Interviewer: The target is a helix-turn-helix family protein from Bacillales: MSNKRENLIILRGEKSRREIAAILEITPQMLGAIERGSRTPSLNLAKKIADLYNKPIDDIFFNLKGNEMCLL

The starting binder is a nanobody: QVQLVETGGGLVQTGGSLRLSCKASGRDIEVLAMGWFRQAPGKERDFVAKINSASGATTYADSVKGRFTISRDNASNMVYLLMNNLKPEDTAVYYCAALIAAPDDYGDDEVHFYWGQGTQVTVSS

Predicted structure:
Amino acid sequence: MSNKRENLIILRGEKSRREIAAILEITPQMLGAIERGSRTPSLNLAKKIADLYNKPIDDIFFNLKGNEMCLL
Amino acid sequence: QVQLVETGGGLVQTGGSLRLSCKASGRDIEVLAMGWFRQAPGKERDFVAKINSASGATTYADSVKGRFTISRDNASNMVYLLMNNLKPEDTAVYYCAALIAAPDDYGDDEVHFYWGQGTQVTVSS
């Protein structure tokens, strides 16, 4: 099953990864990895993402589809 | 070392009530949100309810609104699901889930989504 965080991709919309990554002060590669689910954000970065999109942190990172890989 | 442990599942008759509990534990964790999912036989795992730790804001799936109530105890990192007016279609394995910041191997806090092992709820006719 995909760990893709589709809501992040939707929130970014038509903006490029380069544009959003610059605002977040990370690389576009790091942003892409977070969106694809292959990297997990730090708490500070997760808060910055939530603030950028004006959403509560759990609305972004609490996966409502229930198909994310289990972390033990 | 983060663990989610559910309790409170069981067999109940239609119209009955159950209360599920889940405790999040681990070293140096910060619970950001907790919630519940369920998976009926042959179906995908479905969202039931979540609660934001800081604000207490709740979100419910349409199928459980008015019947289920999510709550938490901040001091104990517990989440509860009070299930009233249960129906046979509520039969499922119920999974606790949590969004938690915890230190990685290098001491940096990372935000992960964690699952419990599930507890069976069976609603009989």

Where do they meet?

Designer: The site combines the target's helical Leu43, Ala46, Ile57, Asp58, Asp59 and Phe61 with loop residues Thr40 to Ser42, Pro56 and Phe62 to Lys65. All three of the nanobody's binding loops, the CDRs, take part, as does its framework. Numbering is sequential along each chain, without an antibody scheme. Every structure and outcome here comes from computation, and none from measurement.

Interviewer: What happens with the binder's Phe113 to Ser, in CDR3?

Designer: That is predicted to be harmful. The ring rests against the target's Phe62 and Asn63, which serine hardly reaches. The binder's Ala97 and Leu99 gain contact with Phe62 while its Phe37 loses it, and this rearrangement apparently cannot replace the missing nonpolar bulk.

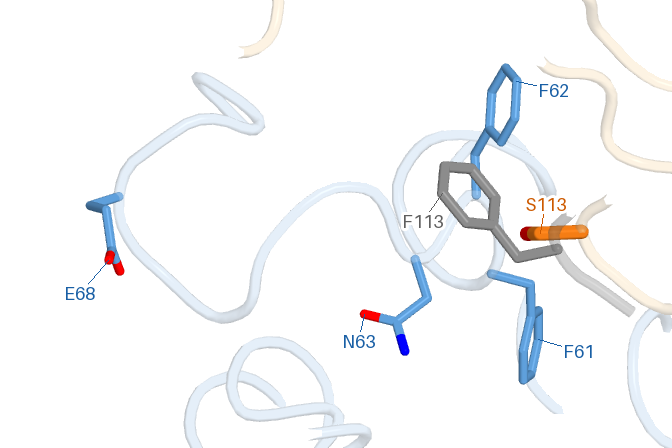
Phe113 to Ser, with the old side chain gray, the new one orange, and target Phe61, Phe62, Asn63 and Glu68 blue. Only one of the repeated predictions is pictured each time, with dashes for its possible hydrogen bonds; some don't hold up in repeat predictions, and the text doesn't count them.

Interviewer: And Leu32 to Phe, in CDR1?

Designer: It is predicted to be very harmful. Leucine sits against the target's Leu43 and Ile57. The mutant has no reliable modelled placement, so I can only infer that a larger, rigid ring fits poorly there.

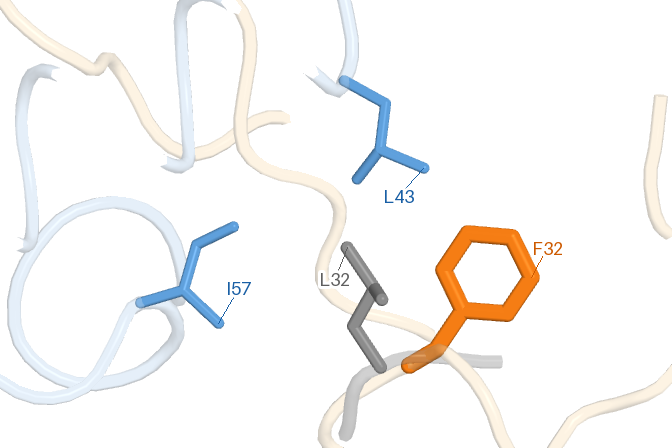
Leu32 to Phe, overlaid on the earlier pose beside target Leu43 and Ile57.

Interviewer: How about His112 to Asn, in CDR3?

Designer: The prediction is harmless, with no real gain. Asparagine keeps histidine's contact with the target's Thr40 and adds Leu71, so the ring seems dispensable. The starting design remains the running best.

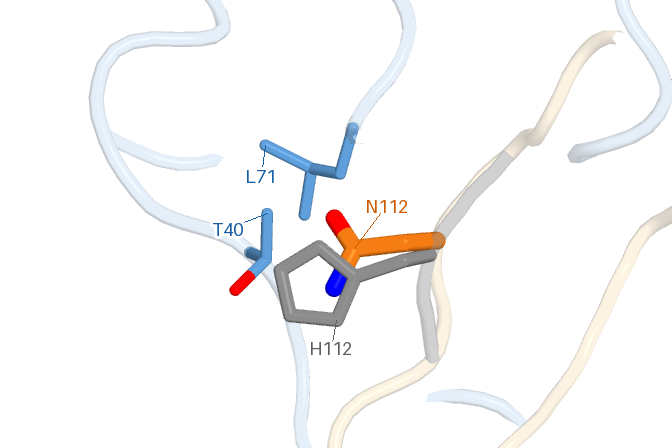
His112 to Asn, with target Thr40 and Leu71.

Interviewer: What about Leu99 to His together with Ala101 to Thr, both in CDR3?

Designer: The pair is predicted to be very harmful. Leu99 lies against the target's Asp58 and Phe61, and Ala101 against its Leu43, whereas the mutant cannot be placed with confidence. Polar groups may suit this largely oily patch badly, but neither change can be blamed alone.

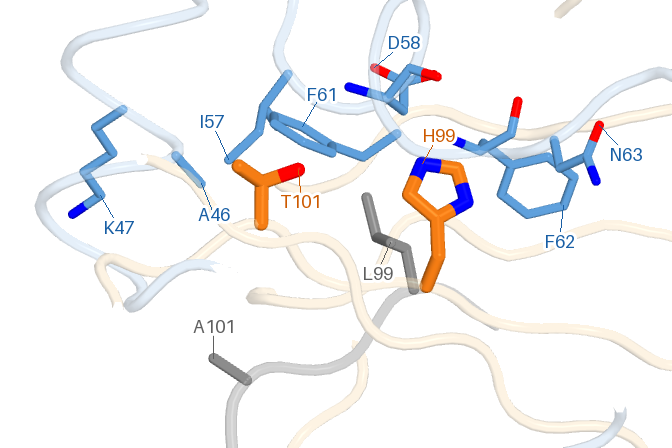
Leu99 to His and Ala101 to Thr, overlaid on the earlier pose near target Ala46, Ile57, Asp58 and Phe61.

Interviewer: What does Gly35 to Thr do in CDR1?

Designer: It too is predicted to be very harmful. Glycine just grazes the target's Phe62, and with threonine no dependable complex emerges. There may be no room for a branched side chain, or the nanobody's own fold may favor glycine.

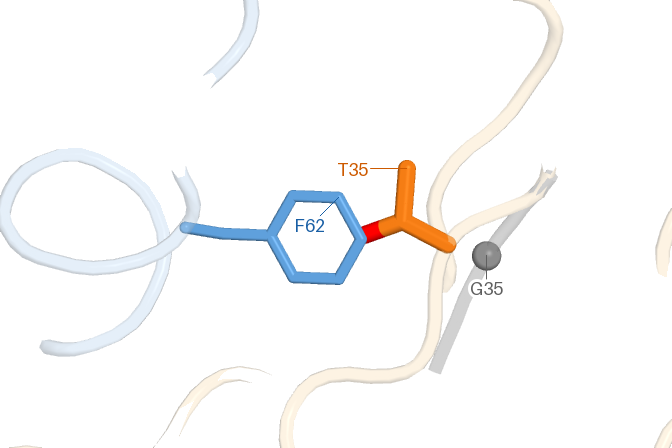
Gly35 to Thr, overlaid on the earlier pose beside target Phe62.

Interviewer: And Ala97 to Glu, at the base of CDR3?

Designer: Harmful, according to the prediction. Alanine only brushes the target's Phe62, while glutamate lies against it. The added contact probably comes at a price, since a charged group beside a nonpolar ring gives up some of its surrounding water.

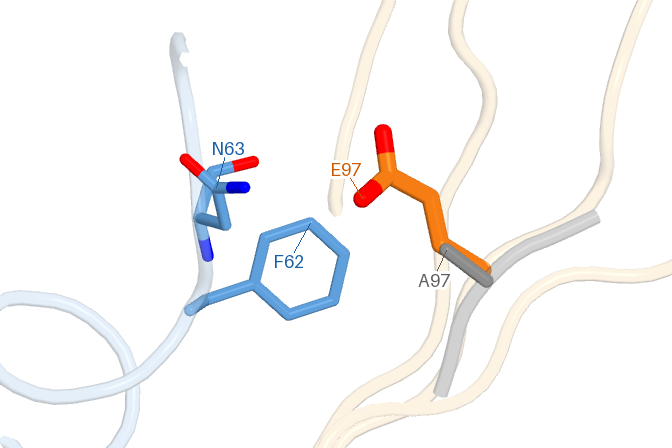
Ala97 to Glu, with target Phe62 and Asn63.

Interviewer: Suppose CDR3 takes both Ala98 to Asp and Ala101 to Met?

Designer: That combination is predicted to be very harmful. Ala98 skims the target's Phe62 and Ala101 meets its Leu43, but the mutant's position is too uncertain to read contacts from. The new charge, the added bulk or both could be responsible.

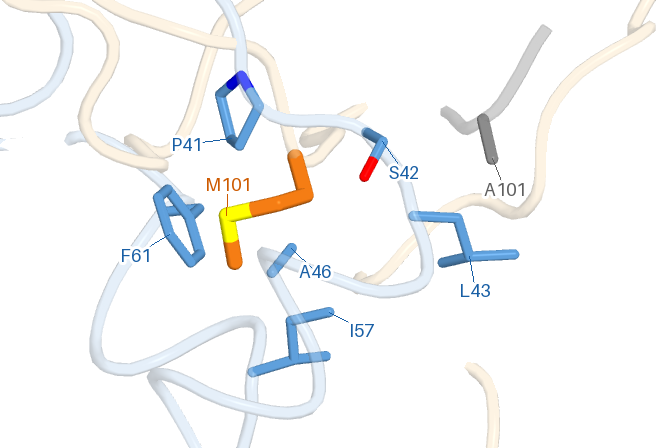
Ala101 to Met, overlaid on the earlier pose near target Leu43, Ala46, Ile57 and Phe61.

Interviewer: How does Asp109 to Ser fare, further along CDR3?

Designer: It is predicted to be harmless, leaving the running best as it is. Both residues form a backbone-to-backbone hydrogen bond with the target's Leu43, which needs no particular side chain. Serine also nestles against Leu43, without evident benefit.

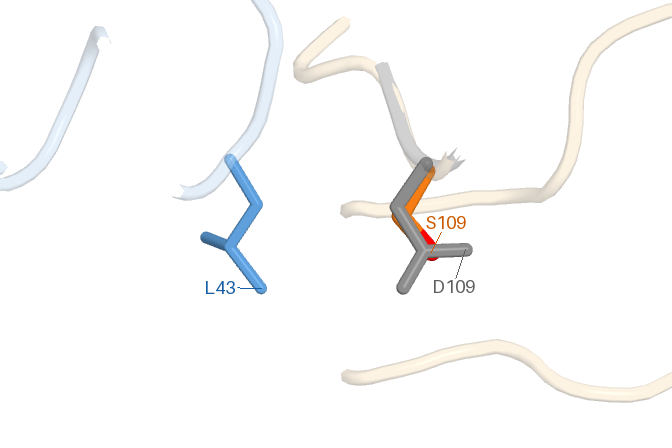
Asp109 to Ser, with target Leu43.

Interviewer: What about Phe113 to Tyr?

Designer: The change is predicted to be harmful. Tyrosine keeps the contacts with the target's Phe62 and Asn63 and adds a hydrogen bond to the Asn63 backbone, while the binder's Trp115 gains the target's Leu71. These contacts don't explain the loss, though partly burying a hydroxyl may cost more than its bond returns.

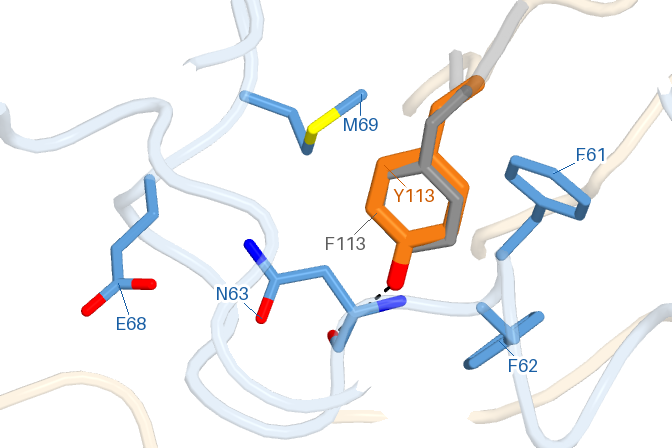
Phe113 to Tyr, with target Phe61, Phe62, Asn63, Glu68 and Met69.

Interviewer: And Asp109 to His?

Designer: This is predicted to be helpful, and the mutant becomes the running best. Histidine keeps the backbone bond to the target's Leu43 and leans against that residue, while the binder's Phe113 loses contact with the target's Asn63. Serine makes the same contacts with Leu43 for no gain, so they aren't a full explanation. Perhaps the broader ring covers the leucine better.

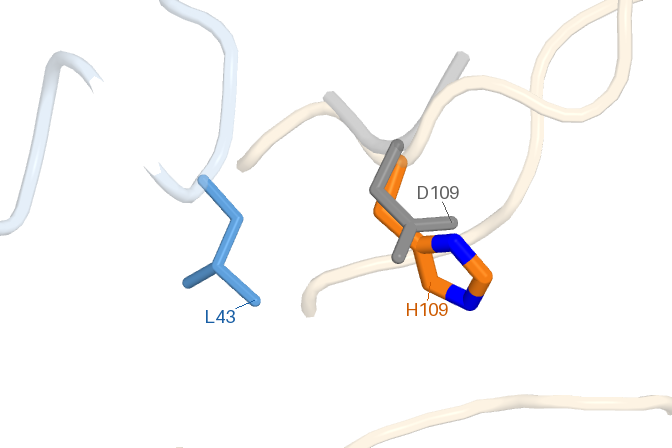
Asp109 to His, with target Leu43.

Interviewer: With His109 in place, what does the neighboring Glu110 to Leu do?

Designer: It is also predicted to be helpful, and Leu110 joins the running best. Glutamate only skirts the target's Thr40 to Leu43, whereas leucine settles against Thr40 and Ser42. An uncharged side chain plausibly lies more easily on this loop. The gain comes despite the binder's His112 and Phe113 losing touch with the target's Leu71 and Glu68, respectively.

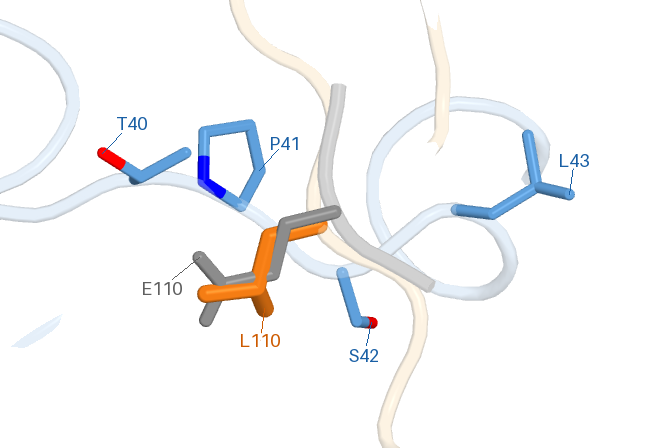
Glu110 to Leu, with target Thr40, Pro41, Ser42 and Leu43.

Interviewer: What about Val111 to Leu, in the same loop?

Designer: Harmless but no better, by prediction, so valine stays. The backbone hydrogen bond to the target's Pro41 survives, as does contact with Ala46, while the side chain trades Leu43 for Ile57 and Phe61. That looks like an even exchange of hydrophobic partners.

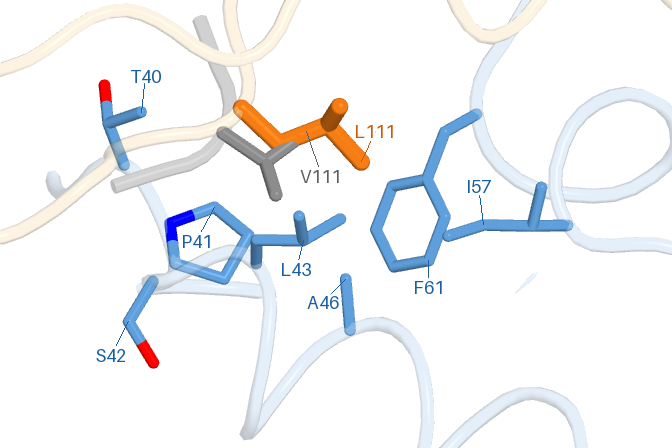
Val111 to Leu, with target Pro41, Leu43, Ala46, Ile57 and Phe61.

Interviewer: Turning to CDR2, how does Lys50 to His fare?

Designer: It is predicted to be very harmful. Lysine forms salt bridges with the target's Asp58 and Asp59 and lies along Phe62 and Leu64. Histidine, shorter and mostly uncharged, probably cannot serve that acidic pair, and the mutant yields no trustworthy arrangement.

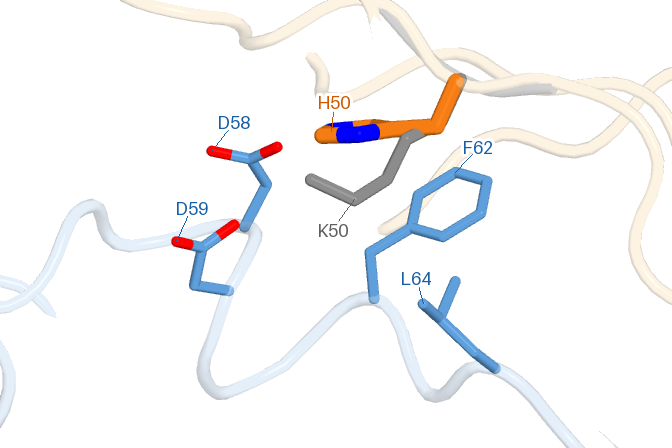
Lys50 to His, overlaid on the earlier pose with target Asp58, Asp59, Phe62 and Leu64.

Interviewer: And Lys50 to Leu?

Designer: Again the prediction is very harmful, with no reliable placement. Leucine could offer nonpolar surface to the target's Phe62 and Leu64, but no charge to its aspartates. Together, the two mutants suggest that this position needs lysine's reach and positive tip.

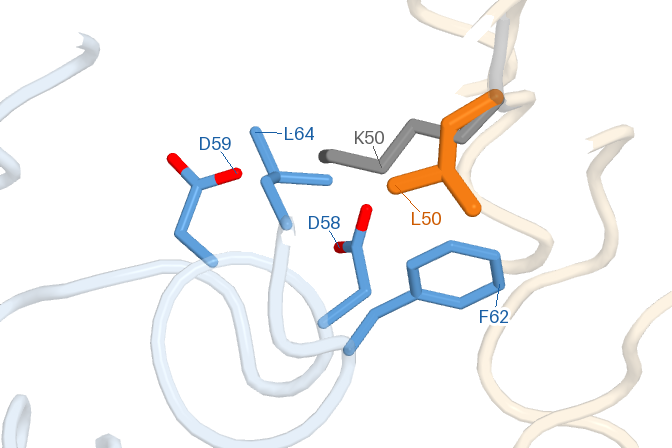
Lys50 to Leu, overlaid on the earlier pose with target Asp58, Asp59, Phe62 and Leu64.

Interviewer: What happens when His112 to Asn comes with Phe113 to Met?

Designer: Together they are predicted to be helpful, and both enter the running best. Position 112 still meets the target's Thr40 and position 113 its Phe62, so the contacts don't reveal why. Flexible methionine may fit the target's ring better. Asn112 alone is neutral in the starting design, which points toward methionine, but that background differs, so the credit stays with the pair.

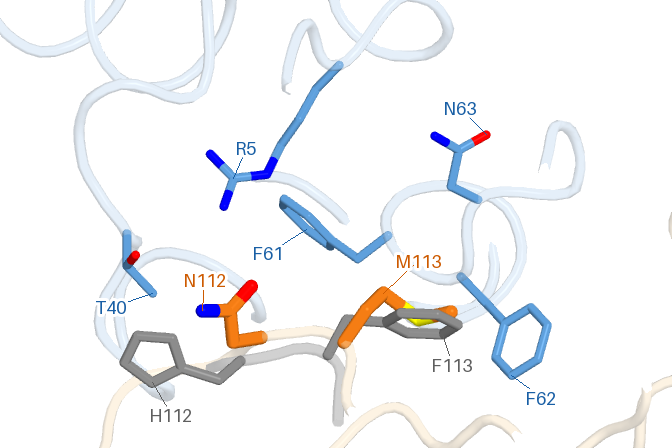
His112 to Asn and Phe113 to Met, with target Arg5, Thr40, Phe61, Phe62 and Asn63.

Interviewer: And Leu110 to Glu combined with Met113 to Phe?

Designer: Restoring those starting residues is predicted to be very harmful. Glutamate keeps the target's Thr40 but loses Ser42, and phenylalanine meets Phe62 as methionine does. The binder's Asn112 gains a hydrogen bond to Thr40 and its Trp115 reaches the target's Gly66, evidently without compensating. This supports keeping Leu110 and Met113, though it doesn't separate their contributions.

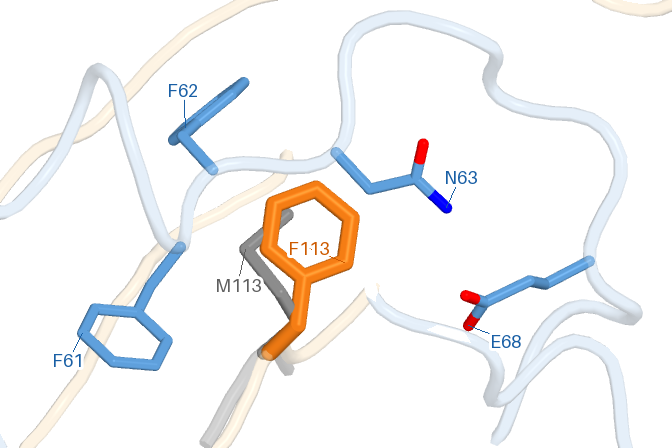
Met113 to Phe, with target Phe61, Phe62, Asn63 and Glu68.

Interviewer: What about Asn52 to Leu in CDR2, with Ala98 to Leu in CDR3?

Designer: That pair is predicted to be very harmful. Leu52 still touches the target's Asp58 but cannot make asparagine's hydrogen bond, and Leu98, like alanine, scarcely reaches Phe62. The binder's Leu32 also loses the target's Leu43, and its Ala33 loses Asp58. The missing bond may matter, or extra bulk may displace CDR1, but neither change is isolated.

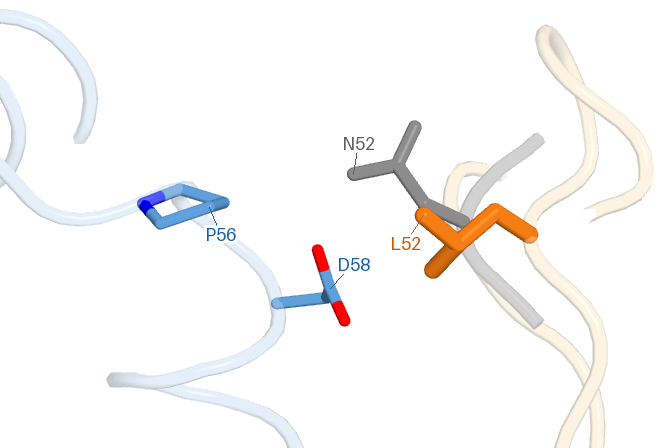
Asn52 to Leu, with target Pro56 and Asp58.

Interviewer: Which design is best overall?

Designer: The one carrying Asp109 to His, Glu110 to Leu, His112 to Asn and Phe113 to Met, all in CDR3. It is predicted to be far better than the start, with a confidently modelled interface. Its sequence is: QVQLVETGGGLVQTGGSLRLSCKASGRDIEVLAMGWFRQAPGKERDFVAKINSASGATTYADSVKGRFTISRDNASNMVYLLMNNLKPEDTAVYYCAALIAAPDDYGDHLVNMYWGQGTQVTVSS

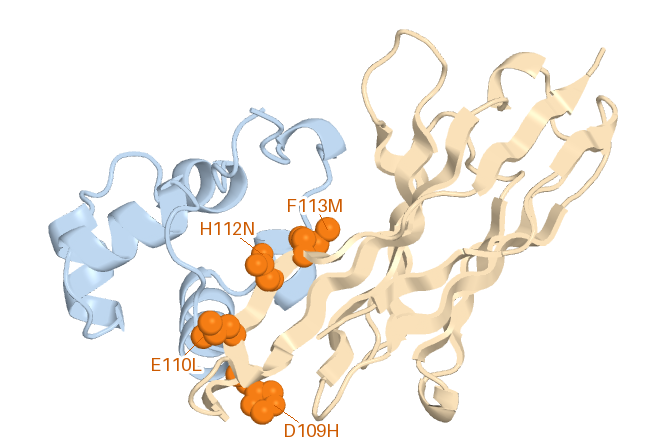
The whole final complex, with the target pale blue, the binder pale orange and the side chains that differ from the start as orange spheres.

Interviewer: So what does this target want from a binder?

Designer: The predictions favor polar partners for its acidic pair, set among well-fitted nonpolar side chains. The binder's long, positive Lys50 serves the target's Asp58 and Asp59, with Asn52 donating a hydrogen bond alongside. The binder's Leu32, Leu99, Ala101 and Val111 cover the helical patch, while its Ala33, Phe37, Phe47, Ala97 and Met113 surround the target's Phe62 and Leu64.

Along CDR3, they favor backbone bonds from positions 109 and 111 to the target's Leu43 and Pro41, with histidine at 109, leucine at 110, valine or leucine at 111, and asparagine at 112 paired with methionine at 113.

They argue against replacing the binder's Lys50 with a shorter, neutral residue, enlarging Leu32 or Gly35, putting an acid at 97, or using serine or tyrosine at 113. Positions 52, 98, 99 and 101 also look best left alone, though that evidence comes only from paired changes.